Biochemist: The target is a bacterial YbjN domain-containing protein: MNRCTSELLESFLADYGWAFRREGDGMWKTGFRGEEQIFPLSIIMTETWISFVVQPFVDLSIDWDSWPEISRLLLELNSRATMAKFSITPEGRIELSIEVLNAAFTYESFSLTMGLLGYYADSYYDEILSDLDLIGYRYSESLNLMT

The starting binder is a nanobody, numbered sequentially along its chain: QVQLVESGGGLVQPGGSLRLSCVASGFVFGSFMFYDFGWFRQAPGKEREGLSRIDGLFGDSTSYSDSVKGRFTISRDNAKNTVYLQMNSLKPEDTAVYYCARIKPRVLSRGYKYYWGQGTQVTVSS

Predicted structure:
Amino acid sequence: MNRCTSELLESFLADYGWAFRREGDGMWKTGFRGEEQIFPLSIIMTETWISFVVQPFVDLSIDWDSWPEISRLLLELNSRATMAKFSITPEGRIELSIEVLNAAFTYESFSLTMGLLGYYADSYYDEILSDLDLIGYRYSESLNLMT
Amino acid sequence: QVQLVESGGGLVQPGGSLRLSCVASGFVFGSFMFYDFGWFRQAPGKEREGLSRIDGLFGDSTSYSDSVKGRFTISRDNAKNTVYLQMNSLKPEDTAVYYCARIKPRVLSRGYKYYWGQGTQVTVSS
């Protein structure tokens, strides 16, 4: 089985037309634009896995008291998502991710993965923001000043 | 950011045909194929009417209102980010502004949210 090389992954990003930044061995930073926000995307390649992680999904941290309410929403979204999952990091950051096997990675699977992330990010962002508003969270001014 | 632009409207005689196109832009590359789309129309003084819907990649179906079933056909070309409406056997009552829409499901409140294009005029008269 042939493993995806850094050169092959970078050729896929270039064919996709996306700028990226290398962050050391097996890590890349890129991103895509939503309606009023930019979704930062990390790509992490190991021997076995290639992980595509929108981190953070929302530019704020969730305190412990709010985890139960947000977790209920994220679990419901996960039950509806194909291949993708939302999670909360120990630092309270919401992420959206897909992992794929390195050994079977192709341009078609790359394109599908990027399209799924874009679709779910666009589809669920407003509902996650609405839920955060209902429980009293304030957004950082960086979201409002990205013009 | 996502924009939908309809084209292909115009003046046509009863019994004629038109093909409408809806070109989408501003989607994250590769995501167009996952969205559902629909065609709607609005005649002067009337409410906007749903005509047809086409599933994205998670489904494989199309649907039509009774008023257009058998005469209109929705289709899509995911490589061109485009949705089509083939309209045959046109009647004067088909005169309206035709809109395509991106259909986005709601999670908490059930139902759908619609994102509209600018519309294209179709006029059927002798």

Structural biologist: All the structures and outcomes we discuss are computed predictions, untested by experiment.

Biochemist: Does F34Y, in the binder's CDR1 loop, strengthen binding?

Structural biologist: No, predicted binding stays about the same. F34 rests against the target's helical residues L112, G115, L116 and Y119. Tyrosine keeps most of that packing and hydrogen-bonds to the L112 backbone, for no clear gain. The starting sequence remains our working design.

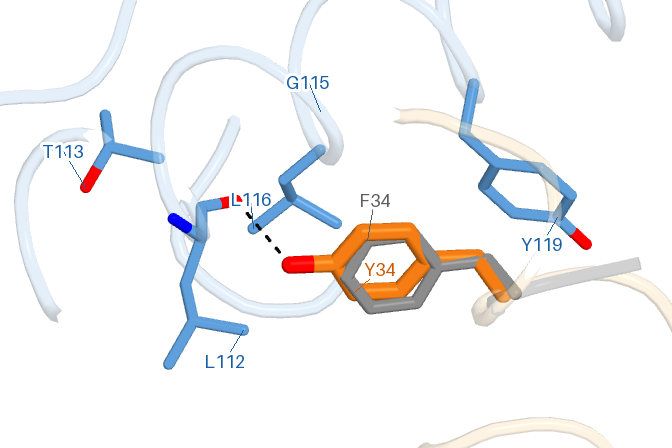
Binder mutation F34Y, with the old side chain gray, the new one orange, and target residues including L112, L116 and Y119 blue. Throughout, dashed lines are the polar contacts of just the one model drawn; some don't hold up in repeat predictions, and the text doesn't count them.

Biochemist: Does binding survive the neighbouring M33L intact?

Structural biologist: Yes, it is predicted to be essentially unchanged. Methionine and leucine both only graze target L112, so the swap probably has little to act on. We keep M33.

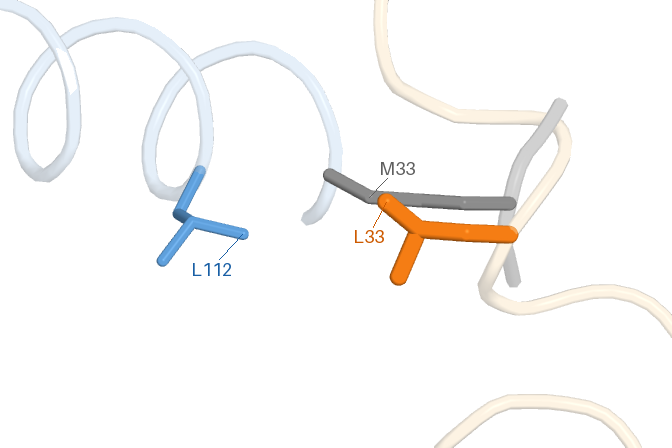
Binder mutation M33L beside target L112.

Biochemist: Good or bad for binding: L108R, in CDR3?

Structural biologist: Good, by prediction. Leucine packs against target L73, and its backbone hydrogen-bonds to E127. Arginine preserves both and adds salt bridges to target E69, E76 and D131. Matching this acidic patch seems to outweigh the loss of the bonds from binder Y35 and R102 to target D122. L108R enters the working design.

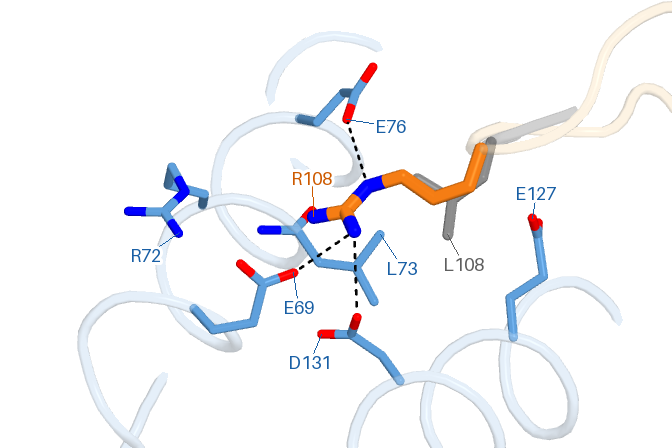
Binder mutation L108R among target E69, L73, E76, E127 and D131.

Biochemist: Should a variant with V28L, S31L and Y35V, all in CDR1, bind worse than the working design?

Structural biologist: Yes, it is expected to bind far worse. Beforehand, V28 lies against target F32 and G118, S31 against G115 and Y119, and Y35 against Y119. The variant cannot be placed reliably, so its contacts are unknown. The larger leucines may crowd the target helix, but this step cannot single out a mutation. None is kept.

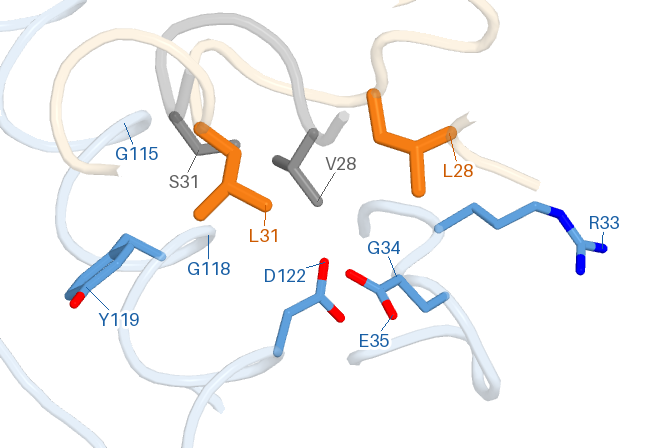
Binder mutations V28L and S31L laid onto the earlier design's pose, near target G115, G118, Y119 and D122.

Biochemist: What does M33R do to affinity?

Structural biologist: It raises predicted affinity. Arginine leans on target L112, as methionine does in the working design, so the local contact doesn't explain the gain. Elsewhere, binder L57 meets target Y120, K104 pairs with target E35, and R106 bonds to the backbone of target S123, while binder F58 leaves target L116, Y119 and Y120. The benefit may come from that resettling. M33R is carried forward.

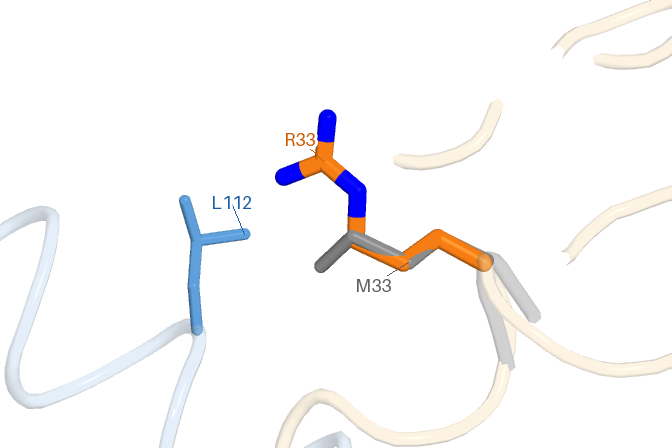
Binder mutation M33R beside target L112.

Biochemist: Does R102L, in CDR3, strengthen binding?

Structural biologist: No, modelled binding is about the same. Leucine gives up arginine's salt bridge to target E35 and finds no lasting partner, which suggests the bridge is dispensable. R102 stays.

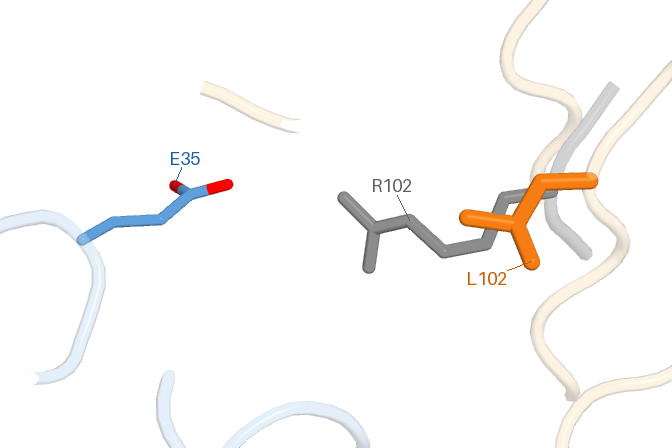
Binder mutation R102L near target E35.

Biochemist: Does binding survive F34Y intact, now that the binder has R33 and R108?

Structural biologist: Yes, it is predicted to hold about level. Tyrosine again trades packing against target L112 for a hydrogen bond to its backbone, and still covers G115, L116 and Y119. Binder R110 also gains a salt bridge to target E76. Either ring seems to serve, and we keep F34.

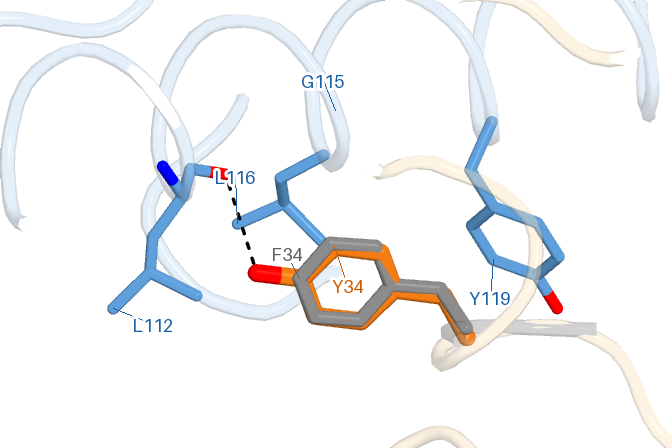
Binder mutation F34Y with target L112, G115, L116 and Y119.

Biochemist: Good or bad for binding: the reversal R108L?

Structural biologist: Bad, in the prediction. Leucine still touches target L73, but the salt bridges to E69 and D131 disappear, as do the hydrogen bonds to E69 and E127. That supports the idea that hydrophobic packing alone makes poor use of this site. R108 stays.

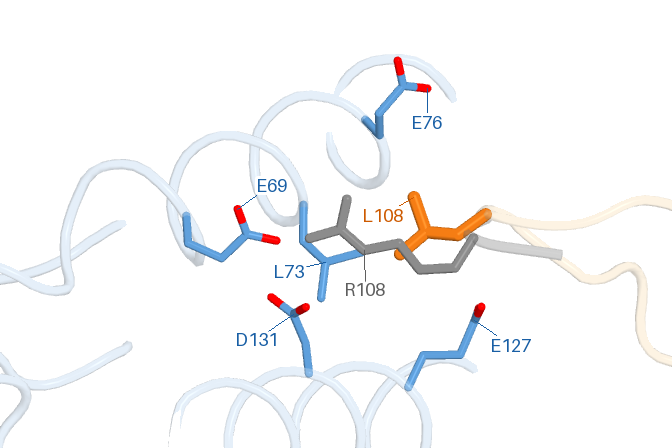
Binder mutation R108L among target E69, L73, E127 and D131.

Biochemist: Should the S31H variant bind worse than the working design?

Structural biologist: Yes, its predicted binding is far worse. Serine tucks against target G115 and Y119, whereas histidine sits against G118. Binder V28 loses its own contact with G118, and L57 loses target Y120. Glycine lets a partner come very close to a helix, and a ring probably cannot fit that gap. We keep serine.

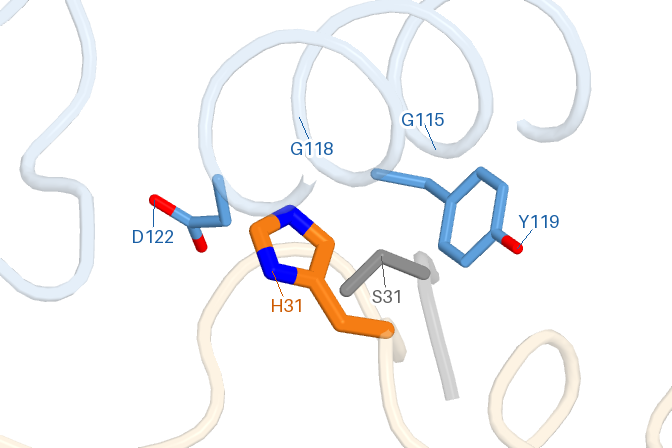
Binder mutation S31H near target G115, G118, Y119 and D122.

Biochemist: What does L57E, in CDR2, do to affinity?

Structural biologist: It reduces computed affinity. Leucine lies against target Y119 and Y120, while glutamate holds no stable contact, plausibly because a charged group suits those rings poorly. Binder F58 returns to target L116, Y119 and Y120 but apparently cannot compensate, and binder K104 and R106 each lose a polar link. L57 stays.

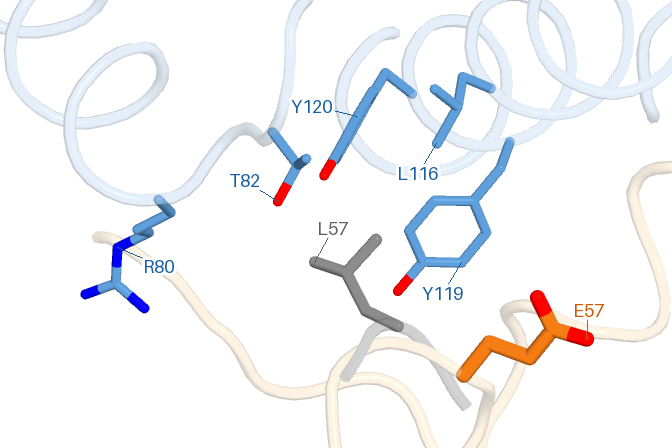
Binder mutation L57E near target L116, Y119 and Y120.

Biochemist: Do F29D in CDR1 and P105I and R108E in CDR3 together strengthen binding?

Structural biologist: No, predicted binding gets weaker. D29 keeps the backbone hydrogen bond to target Y16 but shifts its packing from Y16 to W18. I105 loses proline's contact with target Y124. E108 pairs with target R72, yet gives up the bridges to E69 and D131 and puts a negative charge near D131. Repulsion is a plausible contributor, though the mutations aren't separated here. All are dropped.

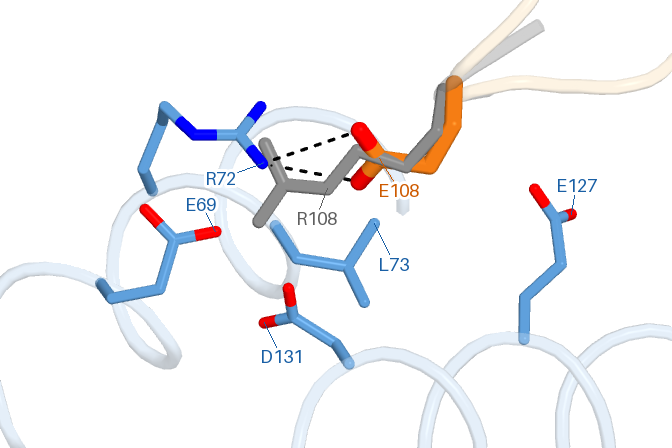
Binder mutation R108E among target E69, R72, L73, E127 and D131.

Biochemist: Does binding survive S31D intact?

Structural biologist: No, it is predicted to weaken sharply. Aspartate loses serine's fit against target Y119 and only brushes G115, while binder V28 and L57 again part from target G118 and Y120. Burying a charge may be costly, but since histidine also fares badly, size is the likelier shared problem. S31 stays.

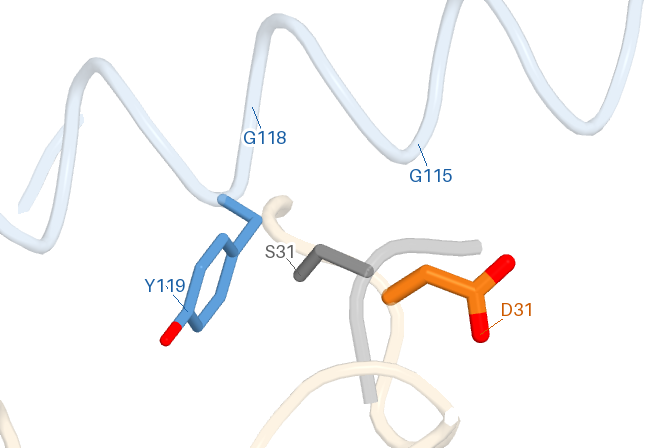
Binder mutation S31D near target G115, G118 and Y119.

Biochemist: Good or bad for binding: V28I, F29G and Y35H together?

Structural biologist: Bad, as modelled. I28 keeps valine's contacts with target F32 and G118 and also reaches G34 and D122. H35 rests on target Y119, as tyrosine does. G29 retains the backbone bond to target Y16 but has no side chain to pack there. That loss, or a floppier loop, might be responsible, but no mutation is isolated. The working design stands.

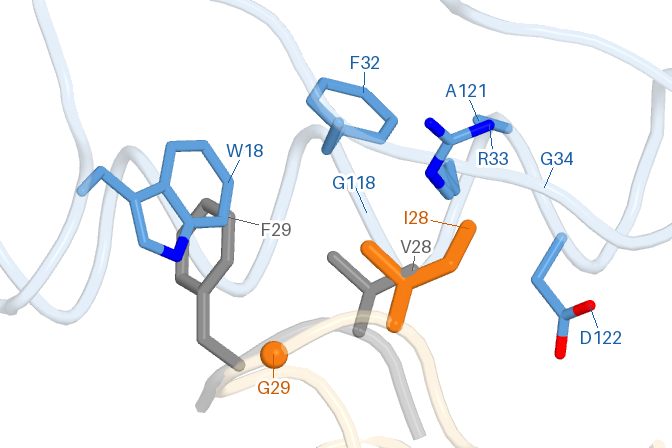
Binder mutations V28I and F29G near target W18, F32, G34, G118 and D122.

Biochemist: Should the S109V variant, in CDR3, bind worse than the working design?

Structural biologist: Yes, it is expected to bind worse. Serine only skims target E127, and valine has no settled contact, so the local picture explains little. The loop may shift, since binder K104 loses its links to target E35 and D122 while bonding to the backbone of S123. We keep S109.

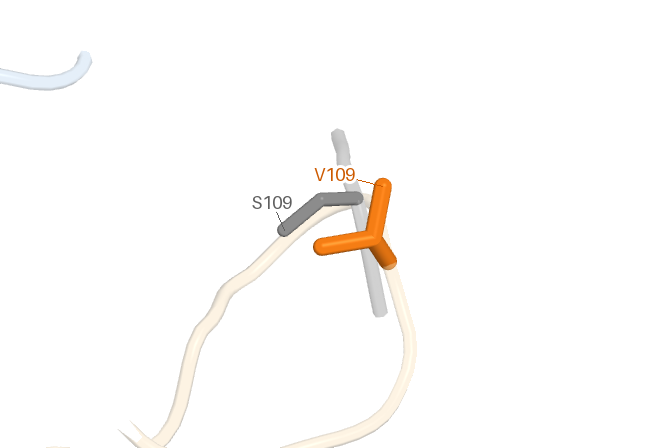
Binder mutation S109V, with no target residue close enough to be drawn.

Biochemist: What do V28S, F29V and Y35H together do to affinity?

Structural biologist: They raise predicted affinity. S28 gives up valine's contact with target F32, stays against G118, and hydrogen-bonds to target D122 and the backbone of target R33. V29 preserves both the packing and the backbone bond to target Y16, and H35 stays on target Y119. Binder K104 switches from target E35 to D126. Y35H is also in the weaker combination with I28 and G29, so the difference between those variants lies at positions 28 and 29, perhaps in adding polar bonds while still covering Y16. All three mutations are kept.

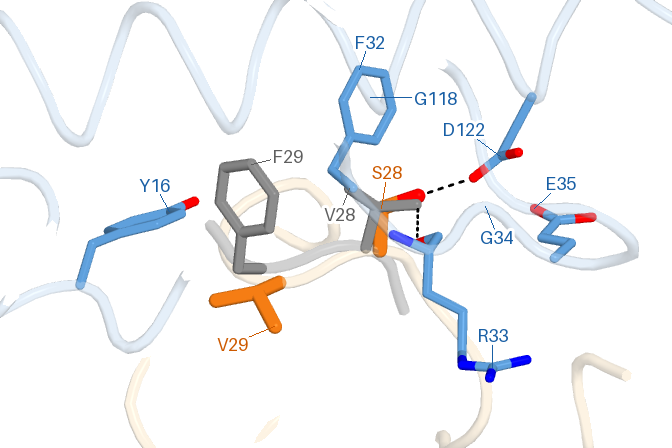
Binder mutations V28S and F29V near target Y16, R33, G118 and D122.

Biochemist: Which design is best overall?

Structural biologist: The one carrying V28S, F29V, M33R, Y35H and L108R. It is predicted to bind far better than the starting design, with a confidently modelled interface: QVQLVESGGGLVQPGGSLRLSCVASGFSVGSFRFHDFGWFRQAPGKEREGLSRIDGLFGDSTSYSDSVKGRFTISRDNAKNTVYLQMNSLKPEDTAVYYCARIKPRVRSRGYKYYWGQGTQVTVSS

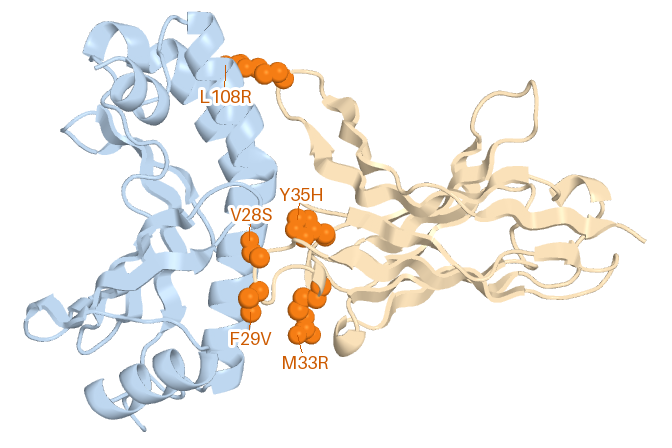
The whole final complex, with the target pale blue, the binder pale orange, and side chains that differ from the start as orange spheres.

Biochemist: What does this target want from a binder?

Structural biologist: The predictions favor a close fit around target G115 and Y119, with a small serine at binder position 31, either phenylalanine or tyrosine at 34, and hydrophobic leucine at 57. Arginine at 33 helps, perhaps indirectly. Hydrogen-bonding serine at 28, valine at 29 and histidine at 35 are favored as a set.

In CDR3 they favor positive charge facing the target's acidic helices, most clearly arginine at 108 near target E69 and D131. Binder K104, R106 and K113 pair with target D126, and V107 nestles among target L73, L77 and Y124, though no step tests those positions.

They argue against bulk or negative charge at binder position 31, glutamate at 57, losing the positive charge at 108, and valine at 109.